Side chains and strands at an antibody interface with a phage protein

The binder covered a surface made of strands, loops and neighbouring helices on a phage ABA sandwich domain-containing protein from Bacillaceae. It was an antibody Fv, mutated in steps, each from the best design so far: the parent sequence. However plausible they look, all structures and binding effects here were computed, not measured.

Target: MNNRQIDQLVAEKVMGWRLKNMSAGNYWVGEHDGLEGDWTLKQLWKPSERIDHAWEVVEKLHMTVTPQCGAPEEMNCHAEVDNQPFGNYYEAFAKTAPLAICLAALKTVGVEVKQ

Starting Fv: VH: QVQLVQSGAEVKKPGSSVKVSCKASGGTFSKARIGWVRQAPGQGLEWVGSVIPSSGTTNYARKFQGRVTITADKSSNIAYMELTSLRFEDTAVYYCARALRVRSESSFDFYNNILAVWGQGTTVTVSS VL: QSALTQPPSASGSPGQSVTISCTGTYNDVINLNLISWYQQHAGKVPKLMIFEVAIRPSGVPDRFSGSKSGNTASLTVSGLQAEDEADYYCSSYNVGEKIAVFGGGTKLTVL

Predicted starting complex, target first:
Amino acid sequence: MNNRQIDQLVAEKVMGWRLKNMSAGNYWVGEHDGLEGDWTLKQLWKPSERIDHAWEVVEKLHMTVTPQCGAPEEMNCHAEVDNQPFGNYYEAFAKTAPLAICLAALKTVGVEVKQ
Amino acid sequence: QVQLVQSGAEVKKPGSSVKVSCKASGGTFSKARIGWVRQAPGQGLEWVGSVIPSSGTTNYARKFQGRVTITADKSSNIAYMELTSLRFEDTAVYYCARALRVRSESSFDFYNNILAVWGQGTTVTVSS
Amino acid sequence: QSALTQPPSASGSPGQSVTISCTGTYNDVINLNLISWYQQHAGKVPKLMIFEVAIRPSGVPDRFSGSKSGNTASLTVSGLQAEDEADYYCSSYNVGEKIAVFGGGTKLTVL
Repeated sequence: MNNRQIDQLVAEKVMGWRLKNMSAGNYWVGEHDGLEGDWTLKQLWKPSERIDHAWEVVEKLHMTVTPQCGAPEEMNCHAEVDNQPFGNYYEAFAKTAPLAICLAALKTVGVEVKQ
Repeated sequence: QVQLVQSGAEVKKPGSSVKVSCKASGGTFSKARIGWVRQAPGQGLEWVGSVIPSSGTTNYARKFQGRVTITADKSSNIAYMELTSLRFEDTAVYYCARALRVRSESSFDFYNNILAVWGQGTTVTVSS
Repeated sequence: QSALTQPPSASGSPGQSVTISCTGTYNDVINLNLISWYQQHAGKVPKLMIFEVAIRPSGVPDRFSGSKSGNTASLTVSGLQAEDEADYYCSSYNVGEKIAVFGGGTKLTVL
């Protein structure tokens, strides 16, 4: 699974956005009324690569993100969602914070990504 | 769903001032630009100005510069437009509107002038 | 005269297509990539129909479409219906003044 596929799954499954396909452009549209919700041009949304986009996921899920001191490069960043006592614990390690955030977030909706 | 509810109709004399309010209900407008547009009887839409409630940043059409003050109170979700030194030609319906939150190659951030949610309008009549 | 010029009126019969133009006067001041279109029925508030040339918000029928060519943006209403009778305004960003501007409006009549 490449980063574009990860980005699409995060938008659809985690953010709950709908893809609106038009000849003039493809937009992620929020779950609210399209006049009140956010519109984001699809090719601009890259939470697997950009921390500012990944941080929107962190805020939605109330995640904890931790750089790992002394870890192997593929485990440089840790992301977790802990909704105890009301739910399960979800975590992921990755090379970068944006990727760790996306992988942990996808686990909350039952999506496991092979790295 | 966000609704914009404006203050009631006003009858004013020339040379006086009017302050129109615009309250967001069912949500908040602090994440988007609030625009003000007027329409004189039988005429078209005319941009007055705008405010970004989170920063207080305003932009005014040149025609109104010096006579208009647009403010926002983000804690109460109310925006205001005050127009001073009223003239007969200021007789119009005054609309507030919340801009669409869009990011694209043409709209760099979520603060644009695309007016998505409109208030019901406030009639201001300037009469002696 | 407005920096955005529209014809004052347009008309068509039910089922036909009508195109309303919006022409920028000074291309270096008006960014036509930011053209929006608003519909206003008599006595009603304006409604956003199109933004950024051709993008329809949710709830706007797909018989409303937008385009641009050169210095002119266009709103096309296909399959014209009685309820399409309204005033239509284009709007865009004025780069020099850092504000929006409106065209003069077009009254669309359904015959």

Numbering is sequential along each chain. Binder residues are labelled heavy or light; all others belong to the target. Initially, heavy CDR3 ran alongside the strand containing W39, with light CDR2 nearby.

In the first step, heavy R98→Y + R101→G was predicted to leave the binder holding the target far less tightly. Heavy Y98 gained hydrogen bonds to H32 and D33, but heavy G101, with only backbone to offer, lost the salt bridge to D38. The pose shifted, and heavy L100 left W39.

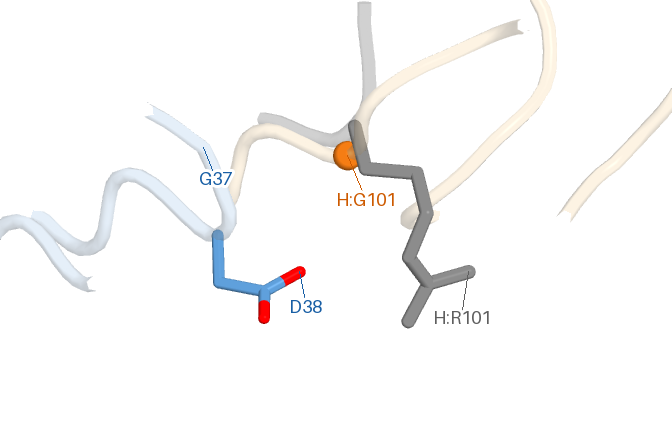
Heavy R101→G near target G37 and D38, with old side chains gray, new ones orange and target residues blue. In every panel, a dashed line is a polar contact in that particular model; the text follows the consensus of the predictions, so the two can differ.

Light I55→R + S58→Q was predicted to be very detrimental to binding. No reliable pose emerged. Light I55 had rested against M22, A24, Y27 and W39, a hydrophobic patch likely to be inhospitable to a charge, while light S58 had only grazed the target.

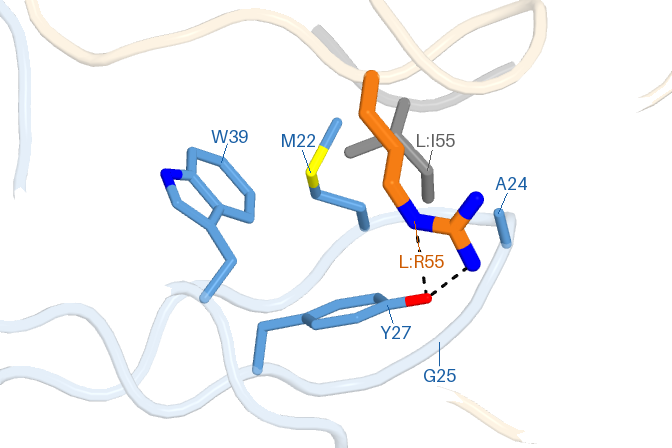
Light I55→R with target M22, A24, Y27 and W39.

The heavy R103→Y + F108→P variant was modelled as a stronger binder than its parent, and replaced it. Heavy Y103 kept the backbone hydrogen bonds to W39 and L41. It gave up the E56 salt bridge, but lay against T40, L44 and H53 and hydrogen-bonded to H53, while heavy K31 and R101 took over pairing with E56. Heavy 108 made no lasting contact as either residue, so any contribution was presumably indirect.

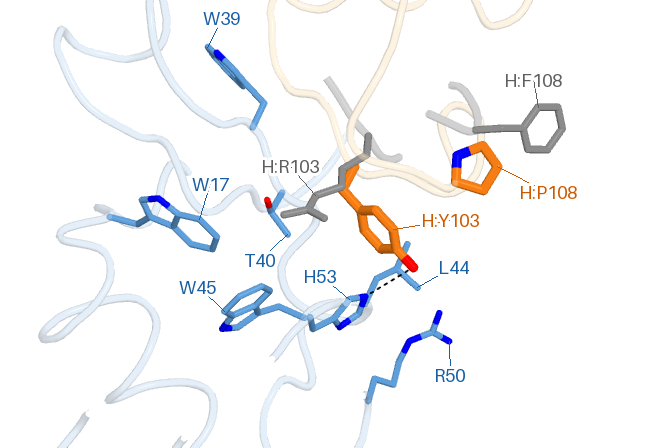
Heavy R103→Y + F108→P with target T40, L44 and H53.

Heavy L100→F + R101→K + light I55→L was expected to loosen binding. Heavy F100 traded L35 for G37 and D38, and the pose moved. Light L55 kept the same partners, but heavy K101 lost the salt bridges to D38 and E56, suggesting that positive charge alone could not replace arginine's reach and geometry.

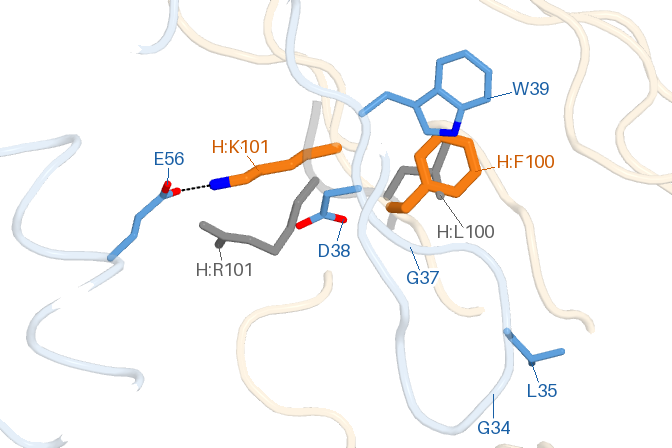
Heavy R101→K + L100→F with target L35, D38, W39 and E56.

For binding, heavy V102→T + Y103→W + S104→N was computed to be highly unfavorable. The complex could not be placed with confidence. Threonine added polarity where heavy V102 had touched W39, and tryptophan removed the hydroxyl available to H53, though neither explanation was tested alone.

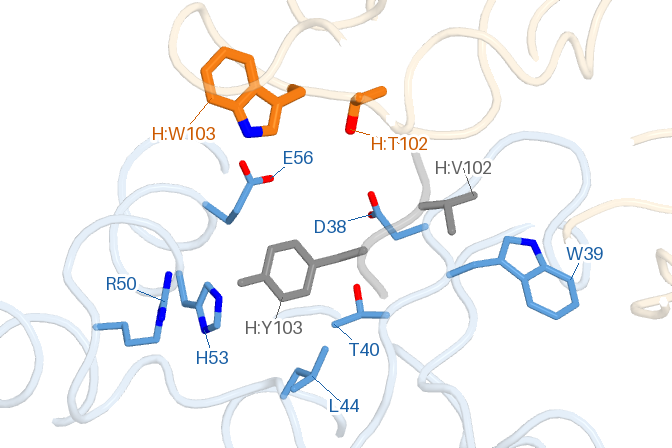
Heavy Y103→W + V102→T, laid onto the parent's pose, with target W39, L44 and H53.

The light S58→N + V95→S variant was predicted to be the stronger binder and became the parent sequence. Light S58 had been hydrogen-bonding to D33; the longer amide of light N58 instead met K20 and the backbone of E36. Light 95 had no steady contact before or after, making those new bonds the more visible explanation.

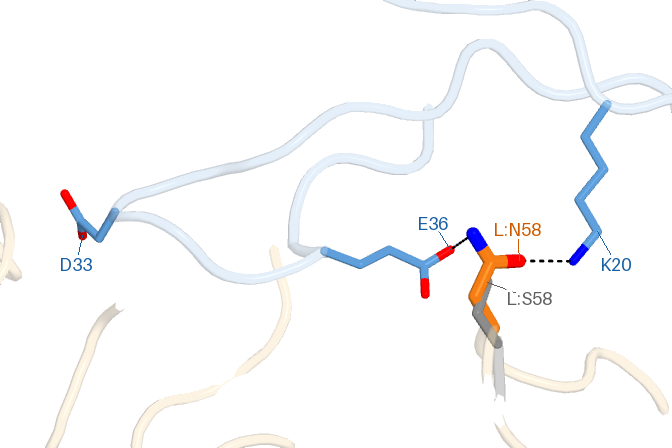
Light S58→N with target K20, D33 and E36.

Heavy G27→V + Y103→G greatly weakened the modelled grip on the target. No dependable pose was found. Heavy G27 had no regular partner, whereas glycine at heavy 103 removed the ring that had met T40, L44 and H53, and may have made the paired backbone too flexible.

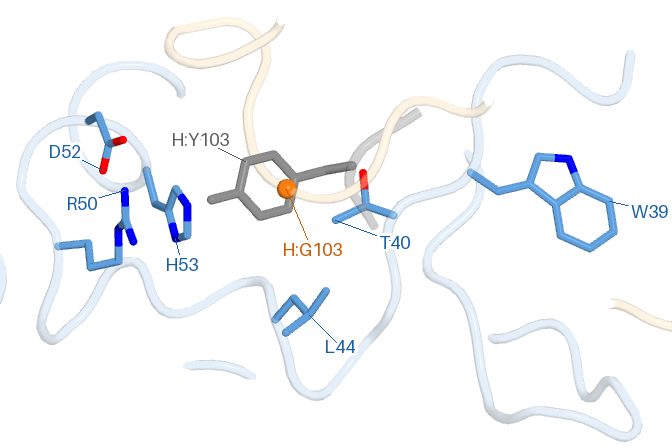
Heavy Y103→G with target T40, L44 and H53.

Heavy K31→D + A116→V was expected to harm binding severely. The pose became uncertain. Heavy K31 had formed salt bridges with E56 and E59, which aspartate would likely repel. Heavy A116 had only brushed L35.

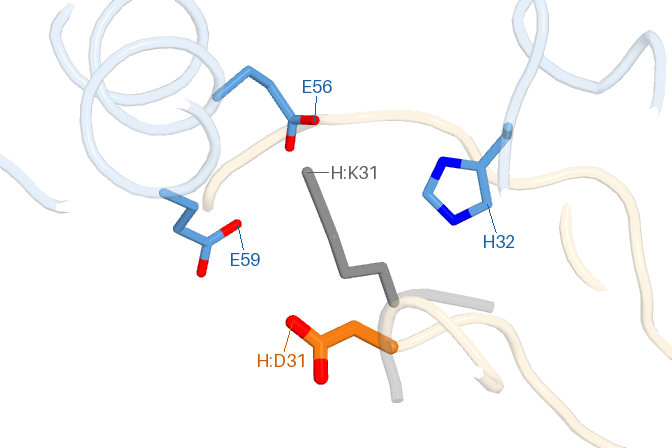
Heavy K31→D, laid onto the parent's pose, with target E56 and E59.

Built from the same parent, heavy F29→R + R101→Y + light I55→V was modelled as a much weaker binder. It had no trustworthy pose. Heavy F29 had scarcely reached D33, but tyrosine could not reproduce heavy R101's salt bridges to D38 and E56, and valine offered the hydrophobic patch less surface.

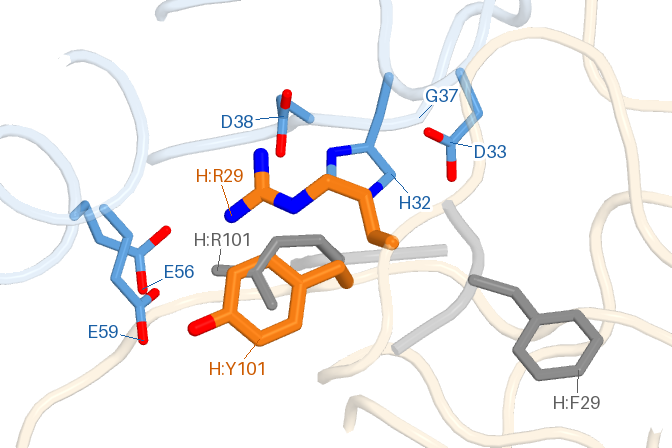
Heavy R101→Y + F29→R, laid onto the parent's pose, with target D33, D38 and E56.

Heavy V102→L + Y103→I + light N58→T was computed to make binding far looser. Heavy L102 added Y27 to its W39 contact. Heavy I103, however, kept the backbone bonds and T40 while losing L44 and H53, and light T58 swapped K20 and E36 for D33. Heavy K31 also parted from E56. Backbone pairing by itself appeared insufficient.

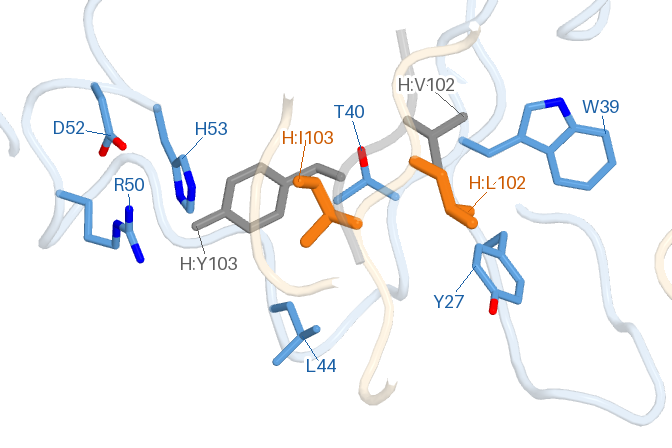
Heavy Y103→I + V102→L with target Y27, T40, L44 and H53.

For binding, heavy L100→R + S104→Y + light F51→W was predicted to be a major setback. No convincing pose remained. Heavy L100 and light F51 had both leaned on W39, with heavy S104 close to L41, so added charge and bulk may have disrupted a snug region.

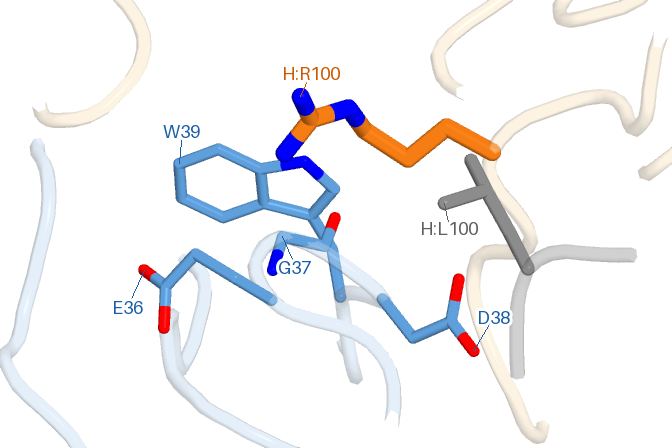
Heavy L100→R with target G37, D38 and W39.

The heavy L100→I + Y103→R + light N58→S variant was computed to bind more strongly, and became the parent sequence. Heavy I100 moved from W39 to L35 while keeping G37. The restored heavy R103 gave up H53, kept L44, hydrogen-bonded to T40 and paired with E56, which heavy K31 and R101 released. The restored light S58 hydrogen-bonded to K20 and E36. With these reversions, the isoleucine was the only new residue, though its effect was not tested separately.

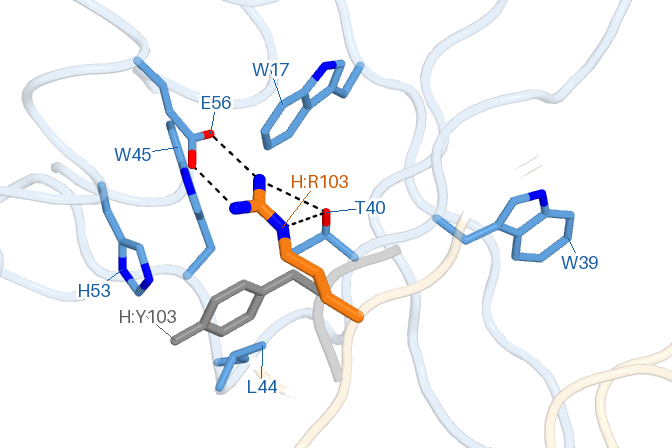
Heavy Y103→R with target T40, L44, H53 and E56.

Heavy G26→A + R103→K + light R56→I was predicted to leave the binder holding the target less tightly. Heavy 26 and light 56 were marginal contacts at most. Heavy K103 kept the backbone bonds but lost L44, the T40 hydrogen bond and the E56 salt bridge, making lysine the likeliest cause.

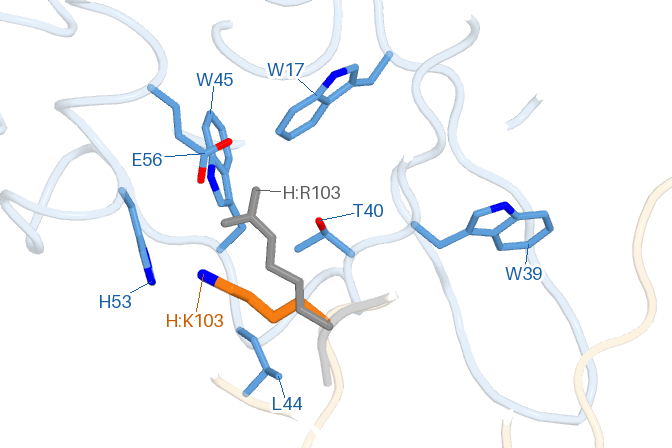
Heavy R103→K with target T40, L44 and E56.

For binding, heavy K31→N + P53→A was predicted to be roughly neutral, and was not kept. Neither position made a lasting contact before or after. Heavy K31 had already left E56, which may explain why its charge was dispensable here.

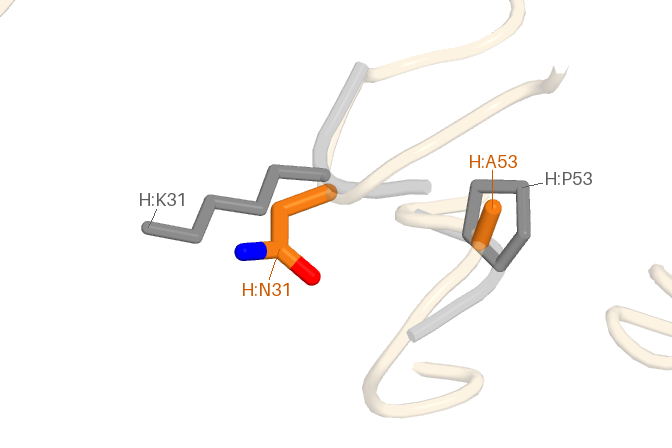
Heavy K31→N + P53→A, with no target residue close enough to draw.

The heavy F110→H + light I55→V variant was a weaker predicted binder than its parent. Heavy 110 only skimmed the target either way. Light V55 kept Y27 and W39 but lost M22, suggesting that the shorter side chain no longer spanned the patch.

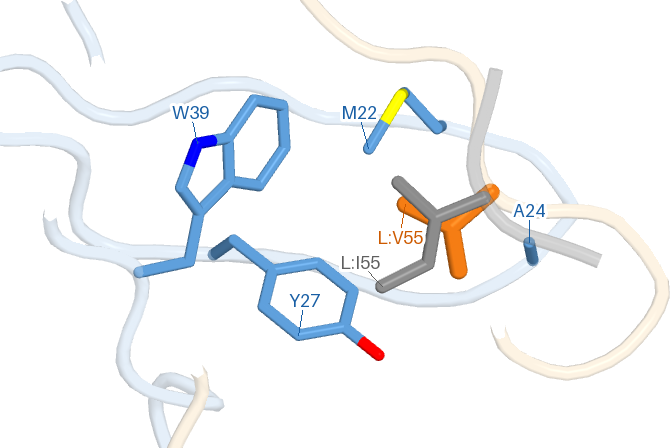
Light I55→V with target M22, Y27 and W39.

Heavy G26→Q + light R56→S was expected to leave binding about as tight, and the parent stayed. Heavy Q26 lost a faint contact with D33, while light S56 still grazed M22 and now also W39. Both positions seemed peripheral.

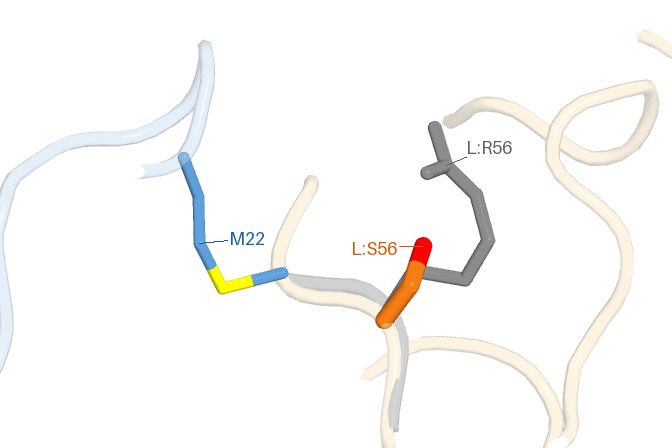
Light R56→S near target M22.

The best design came from step 12 and differed from the start by heavy L100→I + F108→P + light V95→S. It had a confidently modelled interface and was predicted to bind far better than the starting Fv.

Final Fv: VH: QVQLVQSGAEVKKPGSSVKVSCKASGGTFSKARIGWVRQAPGQGLEWVGSVIPSSGTTNYARKFQGRVTITADKSSNIAYMELTSLRFEDTAVYYCARAIRVRSESSPDFYNNILAVWGQGTTVTVSS VL: QSALTQPPSASGSPGQSVTISCTGTYNDVINLNLISWYQQHAGKVPKLMIFEVAIRPSGVPDRFSGSKSGNTASLTVSGLQAEDEADYYCSSYNSGEKIAVFGGGTKLTVL

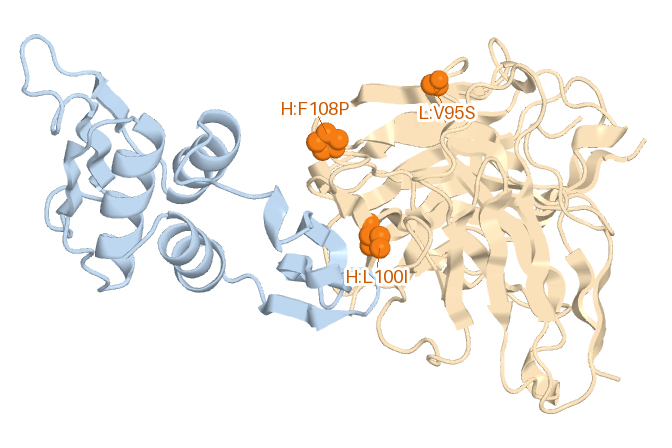
The final complex, with the target pale blue, the binder pale orange and side chains that differ from the start as orange spheres.

For this target, the predictions favor heavy 101 and 103 pairing their backbones with the strand from G37 to L41. Heavy 101 seems to need arginine for D38. Heavy 103 suits a long side chain that reaches L44 and finds a polar partner: arginine with E56, or tyrosine with H53. Around them, the preference is for aliphatic residues at heavy 100 and 102, phenylalanine at light 51 beside W39, and isoleucine at light 55 across M22, Y27 and W39. Light 58 suits serine or asparagine, bonding to K20 and E36.

The predictions argue against lysine as a stand-in for either heavy 101 or 103, charge or extra bulk around W39, and an acid facing E56 and E59. Because mutations always came in groups, these preferences for individual positions remain inferences.